# Side-chain substitutions in a nanobody against a DNA repair protein

The target is a DNA repair protein from Gammaproteobacteria: MFIQHLNREQQSALYHFSKQLIAADGHIDERETLLLETIVAQCSENVDLDRTFDLVELSALFSEYSEKMAFLIELVGVGYADQTLQESENNFIKHIAETIGVELPRLEELKNWVQRQMALVAEAQKLLGV

The starting nanobody, numbered sequentially along its chain, is: QVQLVESGGGSVQAGGSLRLSCAASGYNPNIINTAWFRQAPGKGDERVAVIYRKLGTTNYADSVKGRFTISQDNAKNTVYLQMNSLKPEDTALYYCASKRLIGFYGPSENWGQGTQVTVSS

Predicted starting complex, target first:
Amino acid sequence: MFIQHLNREQQSALYHFSKQLIAADGHIDERETLLLETIVAQCSENVDLDRTFDLVELSALFSEYSEKMAFLIELVGVGYADQTLQESENNFIKHIAETIGVELPRLEELKNWVQRQMALVAEAQKLLGV
Amino acid sequence: QVQLVESGGGSVQAGGSLRLSCAASGYNPNIINTAWFRQAPGKGDERVAVIYRKLGTTNYADSVKGRFTISQDNAKNTVYLQMNSLKPEDTALYYCASKRLIGFYGPSENWGQGTQVTVSS
């Protein structure tokens, strides 16, 4: 739950790039709608869902390394929503990480951490019968 | 803990209309969506409509498209199901469920007890 570490503009960027990551063909199915709504539910009430970002804006968006890490953790979580990360999604996330100045070995650490966290959540849901 | 209370059920002649309400009592942050389900005698549960709180997206079962409309009043924490052109096959127990985030465990659902809708020929 790292979205609360992001400001409103950074949350708008998270939504924008998450949408690009999952909606490559422009059609958003109900599973993808649920994923995007889950992100928005954690954002500030006045987050701008129509805002777009270019790479120059993205590269300047973060002042703290912890904000970059929070952003990438959430974006990686979107990519792993079906328990796998497709090559195109992986390449998109690598490009984002390079743009905001996060080293690729560090990105790999994040990806491994997200996978383990999602496995623990799945186990807990089975134990609770959900 | 959140409780959902349905109201607006009852008996109506075929072709009539009813409006169901799903009111959330208690504090209810981080709602993702609210859905209406129905259970007719001898049948499994059917999700008839869903509305997503922030995005406003709606989806309907094919059996009710064009006749039912889901809407929300977020200031009142209430979701509505407007049911028009009712048919006897719409007779069922109608209940709502809301999905919300609860920390690391992901989305969780709360369920209402339901309100009976009976449509006579």
């Amino acid at each position: 739950m790292f979205i609360q570490h992001l400001n409103r503009e950074q949350q708008s960027a998270l939504y924008h790039f998450s949408k690009q990551l999952i909606a490559a063909d422009g059609h958003i199915d109900e599973r993808e709608t649920l994923l995007l709504e889950t992100i928005v539910a954690q954002c500030s009430e006045n987050v701008d869902l129509d805002r777009t970002f270019d790479l120059v804006e993205l590269s300047a968006l973060f002042s703290e390394y912890s904000e970059k890490m929070a952003f990438l953790i959430e974006l990686v979580g979107v990519g792993y929503a079906d328990q796998t990360l497709q090559e195109s999604e992986n390449n998109f996330i690598k490009h984002i990480a390079e743009t905001i100045g996060v080293e690729l070995p560090r990105l790999e650490e994040l990806k491994n951490w997200v996978q383990r966290q999602m496995a623990l959540v799945a186990e807990a849901q089975k134990l609770l019968g959900v | 803990q959140v409780q959902l209370v349905e109201s607006g059920g009852g008996s109506v002649q075929a072709g009539g209309s009813l409006r169901l309400s799903c009111a959330a009592s208690g504090y209810n942050p981080n709602i993702i969506n609210t859905a209406w389900f129905r259970q007719a005698p001898g049948k499994g549960d059917e999700r008839v409509a869903v509305i997503y709180r922030k995005l406003g997206t709606t989806n309907y079962a094919d059996s009710v498209k064009g006749r039912f409309t889901i809407s929300q009043d977020n200031a009142k924490n209430t979701v509505y199901l407007q049911m028009n052109s009712l048919k006897p096959e719409d007779t069922a127990l109608y209940y709502c469920a809301s999905k919300r985030l609860i920390g690391f465990y992901g989305p969780s659902e709360n369920w209402g007890q339901g309100t009976q809708v009976t449509v006579s020929s």

All structures and binding changes here are computational predictions, and none has been confirmed by measurement.

1. The first candidate changes the nanobody's CDR3, taking leucine 101 to aspartate and tyrosine 105 to proline. In the starting design, our initial reference, Leu101 rests against the target's Thr38 and Gln42, while Tyr105 grazes its Ala124 and Gln125. Predicted binding is reduced, and no reliable binding mode emerges. Burying a charge or constraining the loop with proline could each be responsible.

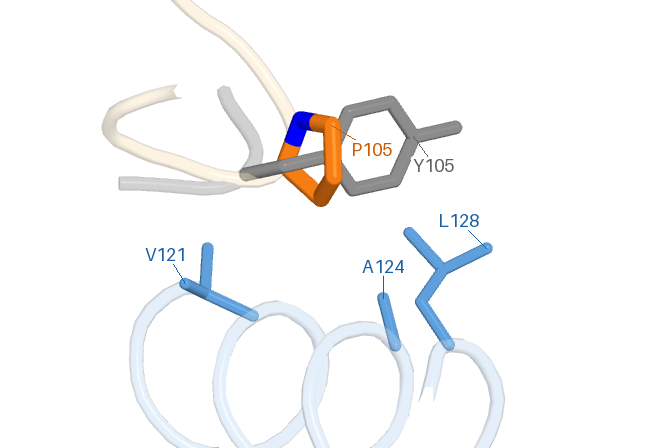
Tyrosine 105 to proline near target Val121, Ala124 and Leu128, with old side chains gray, new ones orange and target residues blue. Here and below, any dashes link polar atoms that lie close in one sampled model; a bond that most other predictions lack is treated as absent in the text.

2. In CDR2, arginine 53 goes to lysine and threonine 57 to arginine. Arg53 hydrogen-bonds through its backbone to target Glu37, and Thr57 touches target Thr33. This candidate is a better predicted binder and becomes the reference. Lys53 keeps the backbone bond, while Arg57 packs against and hydrogen-bonds to both Thr33 and Ile28, the latter through its backbone. Arginine's reach may help, although neither substitution is tested alone.

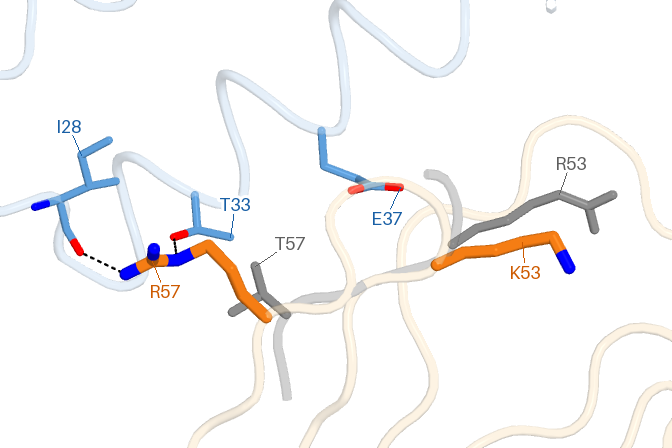
Threonine 57 to arginine and arginine 53 to lysine, with target Ile28, Thr33 and Glu37.

3. Next come asparagine 59 to glutamine in CDR2 and tyrosine 105 to phenylalanine. In the reference, these residues lie against target Glu30 and Leu128, respectively. Predicted binding is weaker. Both contacts survive, and Phe105 adds target Ala124 and a backbone hydrogen bond to Gln125. However, nanobody Tyr52 loses its hold on Glu30, and Arg57 stops packing against Ile28. Disturbing CDR2 may cost more than CDR3 gains.

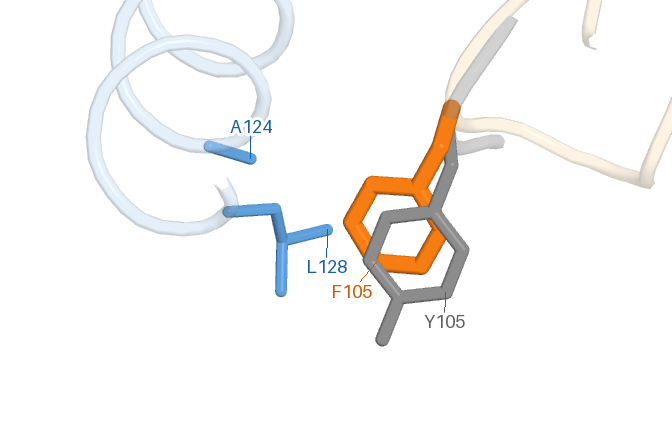
Tyrosine 105 to phenylalanine, with target Ala124 and Leu128.

4. This candidate pairs tyrosine 52 to threonine with leucine 101 to glutamine. Tyr52, in CDR2, hydrogen-bonds to target Glu30 and covers Glu30, Thr33, Leu34 and Glu37, while Leu101 meets Thr38 and Gln42. Predicted affinity decreases sharply, and the nanobody cannot be placed with confidence. Threonine is probably too small to span the helical surface under the ring, though the polar glutamine may share the blame.

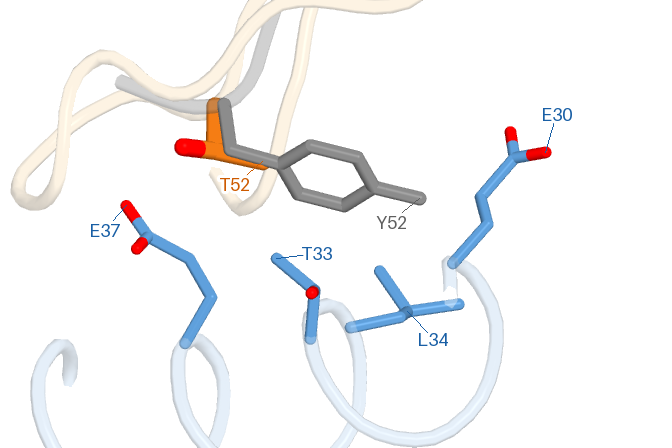
Tyrosine 52 to threonine, with target Glu30, Thr33, Leu34 and Glu37.

5. Here arginine 57 goes to lysine and tyrosine 105 to leucine. Arg57 hydrogen-bonds to target Ile28 and Thr33, and Tyr105 leans on target Leu128. Predicted binding is essentially unchanged, so the reference stays. Leu105 preserves the Leu128 contact, whereas Lys57 only packs against Thr33. The arginine's hydrogen bonds thus appear dispensable, unless the leucine offsets their loss.

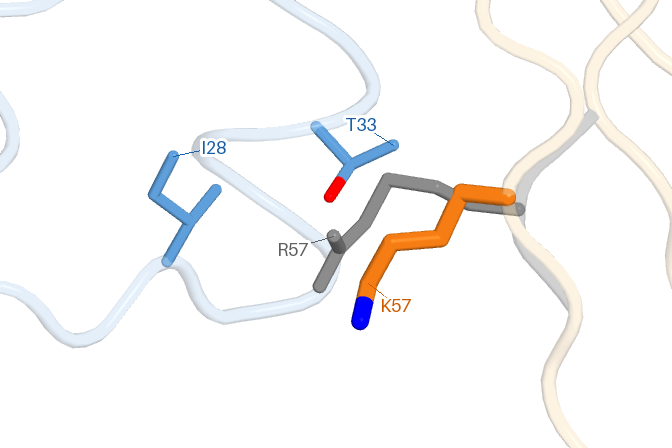
Arginine 57 to lysine, with target Ile28 and Thr33.

6. Two CDR3 substitutions follow, leucine 101 to lysine and phenylalanine 104 to glycine. Leu101 sits against target Thr38 and Gln42, and Phe104 against target Met1 and Val121. The result is a poorer predicted binder. Lys101 still meets both partners, plausibly through its hydrocarbon stem, but Gly104 makes no lasting contact. Losing the hydrophobic ring is the likelier cause, although the added charge may also matter.

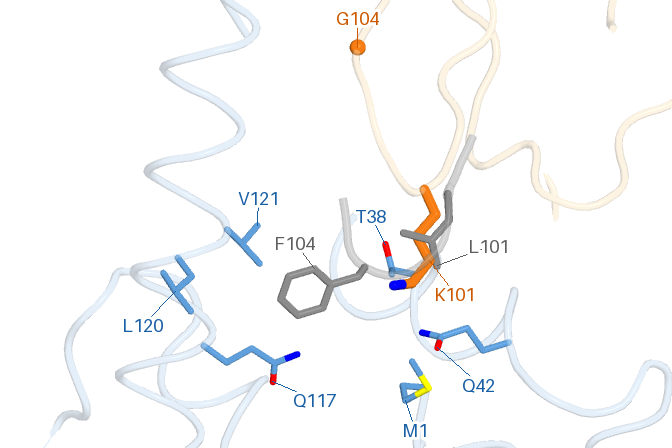
Leucine 101 to lysine and phenylalanine 104 to glycine, with target Met1, Thr38, Gln42 and Val121.

7. A single CDR2 substitution takes leucine 55 to valine. Leu55 nestles against target Tyr15, Leu36 and Glu37, and its backbone hydrogen-bonds to Glu37. The change is predicted to be severely damaging and leaves no trustworthy pose. Valine is also hydrophobic but one carbon smaller, which suggests that this site needs enough nonpolar bulk to fill it.

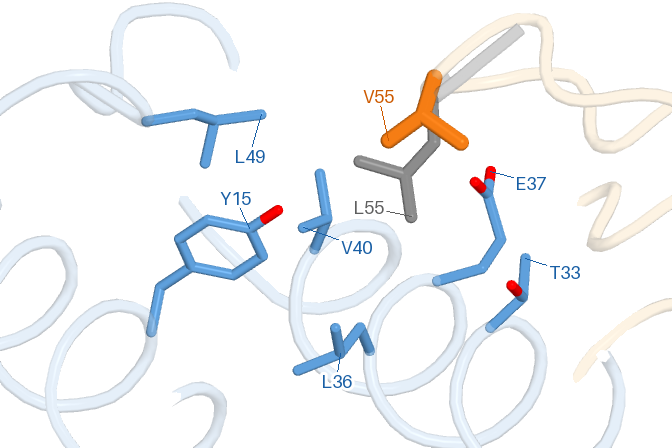
Leucine 55 to valine, overlaid on the reference pose beside target Tyr15, Leu36 and Glu37.

8. Now leucine 55 goes to lysine and phenylalanine 104 to threonine. The leucine contacts target Tyr15, Leu36 and Glu37, and the phenylalanine contacts Met1 and Val121. Predicted binding is much weaker, with no dependable placement on the target. One substitution brings charge to a largely nonpolar site and the other removes an aromatic ring, so either could account for the loss.

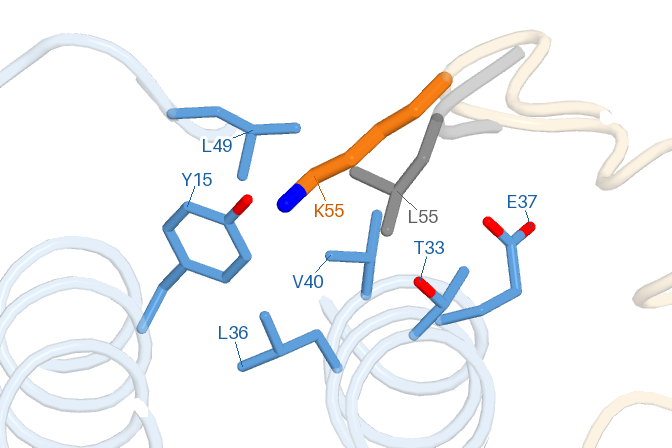
Leucine 55 to lysine, overlaid on the reference pose near target Tyr15, Leu36 and Val40.

9. Asparagine 30 to glutamate, in CDR1, is combined with tyrosine 52 to methionine. Asn30 only brushes target Ala41, whereas Tyr52 spans Glu30, Thr33, Leu34 and Glu37. This candidate is a far poorer predicted binder, and its position is uncertain. Methionine offers neither a flat ring nor a hydroxyl for Glu30. The new glutamate may also be repelled by this acidic face of the target.

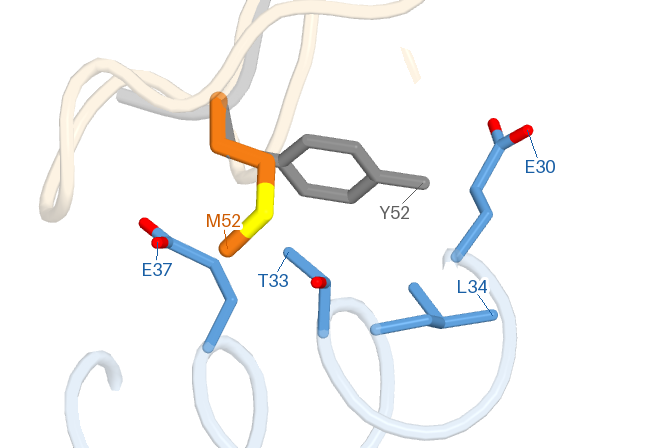
Tyrosine 52 to methionine, overlaid on the reference pose with target Glu30, Thr33, Leu34 and Glu37.

10. The next candidate changes only lysine 54 to arginine, in CDR2. Lys54 lies along target Glu37 and Val40, with a backbone hydrogen bond to Glu37. Predicted affinity increases, making this the reference. Arg54 retains those contacts, packs against Glu45 and hydrogen-bonds to the backbone of Val40, Ser44 and Glu45. Its guanidinium group can donate several hydrogen bonds at once, which probably suits the exposed carbonyls where the target's helix ends.

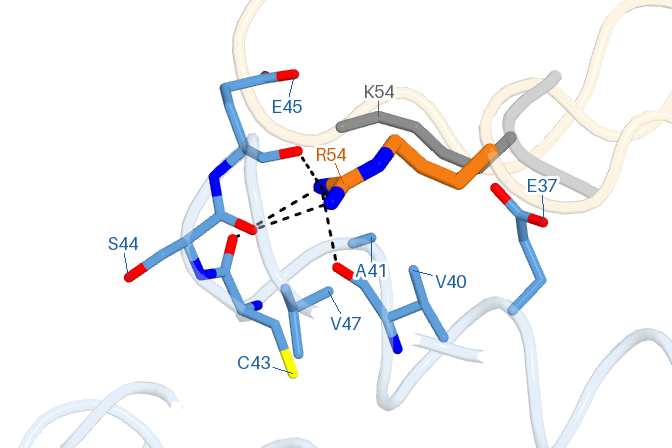
Lysine 54 to arginine, with target Glu37, Val40, Ser44 and Glu45.

11. At the same position, arginine 54 goes to glutamine, replacing the side chain that binds the backbone of target Val40, Ser44 and Glu45. Predicted binding is greatly reduced. Gln54 still touches Glu37 and Val40 but forms none of those three bonds, and nanobody Lys53 loses its backbone bond to Glu37. A shorter, neutral donor seems unable to secure the end of the helix.

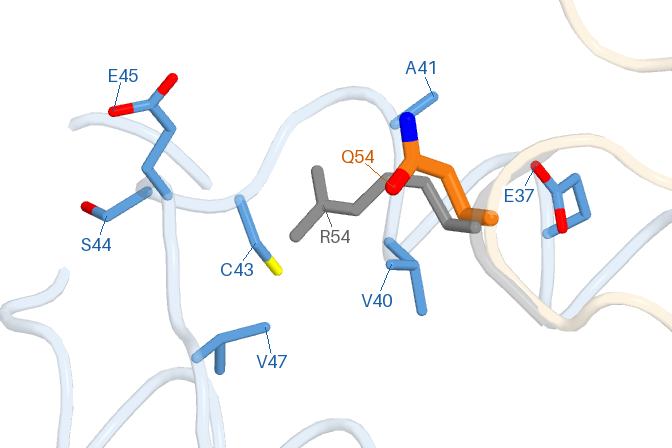
Arginine 54 to glutamine, with target Glu37, Val40, Ser44 and Glu45.

12. In CDR3, glycine 106 goes to valine and proline 107 to tyrosine. Gly106 has no consistent partner, and Pro107 merely skims target Gln125. The pair is predicted to be highly advantageous and is carried forward as the reference. Val106 meets target Val121, while Tyr107 packs against Leu34 and Thr38 and hydrogen-bonds to Thr38. Nanobody Phe104 gains target Ile73, Gly77 and Val114, and Tyr105 leaves Leu128 for a site around Leu35 and Val78. The loop appears to resettle and bury more hydrophobic surface, an effect that cannot be assigned to either substitution alone.

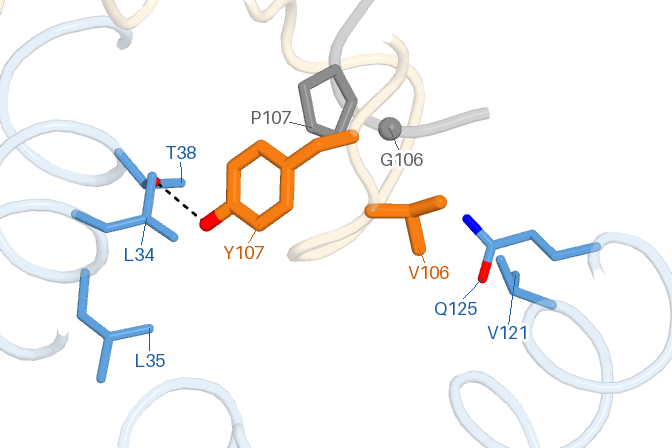
Proline 107 to tyrosine and glycine 106 to valine, with target Leu34, Thr38 and Val121.

13. This candidate takes leucine 55 to isoleucine and leucine 101 to valine. Leu55 contacts target Tyr15, Leu36 and Glu37, and Leu101 contacts Thr38 and Gln42. Together they are predicted to be tolerated, and the reference is retained. Val101 keeps both partners, while Ile55 trades Tyr15 for Thr33 and keeps its backbone bond to Glu37. Small gains and losses occur elsewhere. Isoleucine matches leucine in size, which may explain why it serves at position 55 where valine did not.

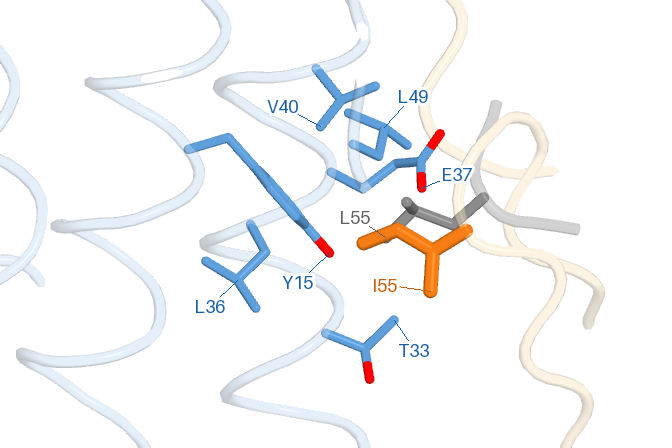
Leucine 55 to isoleucine, with target Tyr15, Thr33, Leu36 and Glu37.

14. Isoleucine 32 to histidine, in CDR1, accompanies arginine 57 to serine. Ile32 rests on target Glu37 and Thr38, and Arg57 bonds to Ile28 and Thr33. Predicted binding stays about level, leaving the reference in place. His32 gains a hydrogen bond to Glu37, while Ser57 scarcely reaches Thr33. Nanobody Tyr52 shifts its bond to the Glu30 backbone, and Lys53 loses its bond to Glu37. Gains and losses may cancel, and arginine again seems optional at position 57.

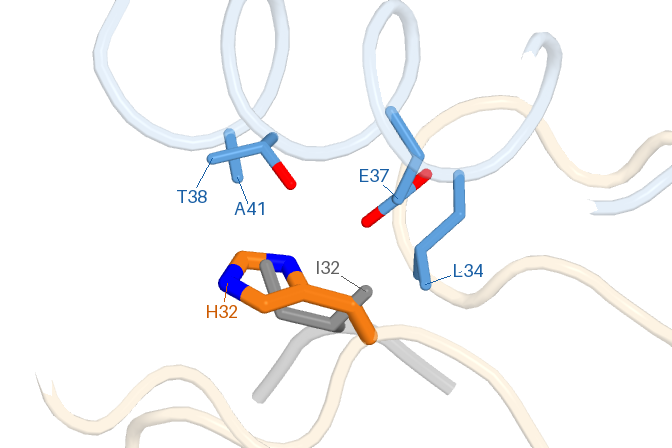
Isoleucine 32 to histidine, with target Leu34, Glu37, Thr38 and Ala41.

15. Here arginine 54 goes to glycine and tyrosine 107 to glutamine. In the current reference, Arg54 hydrogen-bonds to the backbone of target Val40, Cys43 and Ser44, and Tyr107 engages Leu34 and Thr38. Predicted affinity decreases steeply. Gly54 keeps only its backbone bond to Glu37, and Gln107 makes just glancing contacts. Nanobody Tyr52 and Lys53 also lose hydrogen bonds. Candidate 11 suggests that removing the arginine could suffice, so the tyrosine's share is unclear.

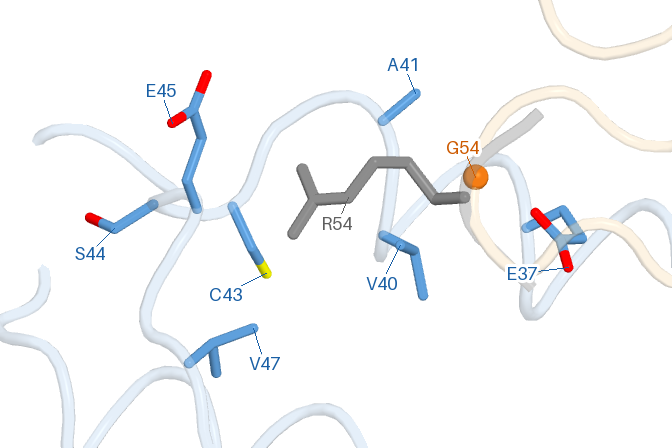
Arginine 54 to glycine, with target Glu37, Val40, Cys43 and Ser44.

16. Leucine 55 to threonine is paired with tyrosine 105 to alanine. Leu55 meets target Tyr15, Leu36 and Glu37. Tyr105 now lies among target Leu35, Thr38, Gly77, Val78 and Met118 and hydrogen-bonds to Glu74. Predicted binding is weaker. Thr55 hydrogen-bonds to Glu37 and touches Val40 but leaves Tyr15 and Leu36, while Ala105 reaches only Ala81. Nanobody Lys53 and Arg54 lose their backbone bonds to Glu37. Both smaller side chains probably leave nonpolar surface uncovered.

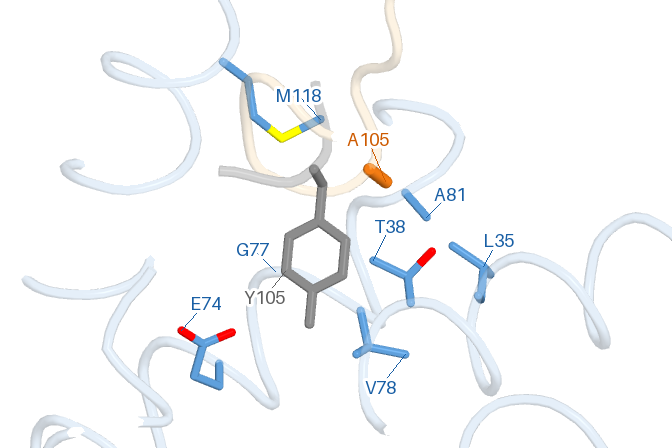
Tyrosine 105 to alanine, with target Leu35, Glu74, Val78, Ala81 and Met118.

The best design is candidate 12, a far better predicted binder than the start, with a confidently modelled interface. It carries arginine 53 to lysine, lysine 54 to arginine, threonine 57 to arginine, glycine 106 to valine and proline 107 to tyrosine.

Its sequence is: QVQLVESGGGSVQAGGSLRLSCAASGYNPNIINTAWFRQAPGKGDERVAVIYKRLGRTNYADSVKGRFTISQDNAKNTVYLQMNSLKPEDTALYYCASKRLIGFYVYSENWGQGTQVTVSS

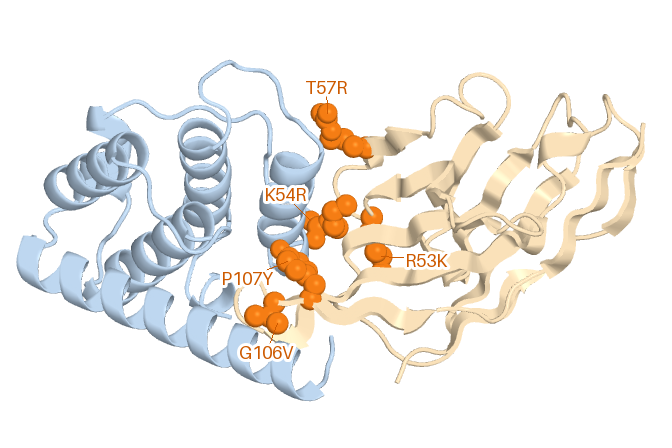
The final complex, with the target pale blue, the nanobody pale orange and side chains that differ from the start as orange spheres.

The predictions favor a binder that grips the target's helix from Glu30 to Gln42 with CDR2 and covers the neighboring hydrophobic surface with CDR3. The clearest preferences in the nanobody are arginine at 54, to bond with the backbone at the helix end, and a leucine-sized hydrophobic residue at 55, against target Leu36. Paired substitutions also point to tyrosine at 52, whose partner on the target, Glu30, additionally forms a salt bridge with framework Arg47.

In CDR3, the models favor aromatic residues at 104, 105 and 107 with valine at 106, together covering target Leu34, Leu35, Ile73, Val78, Met118 and Val121. Position 101 accepts leucine or valine, and positions 32 and 57 appear more permissive. The changes to avoid, by these predictions, are shortening residue 54, shrinking or charging residue 55, and stripping the rings from Tyr52 or the resettled CDR3. Polar residues at 101 also merit caution, though they were tried only alongside other substitutions.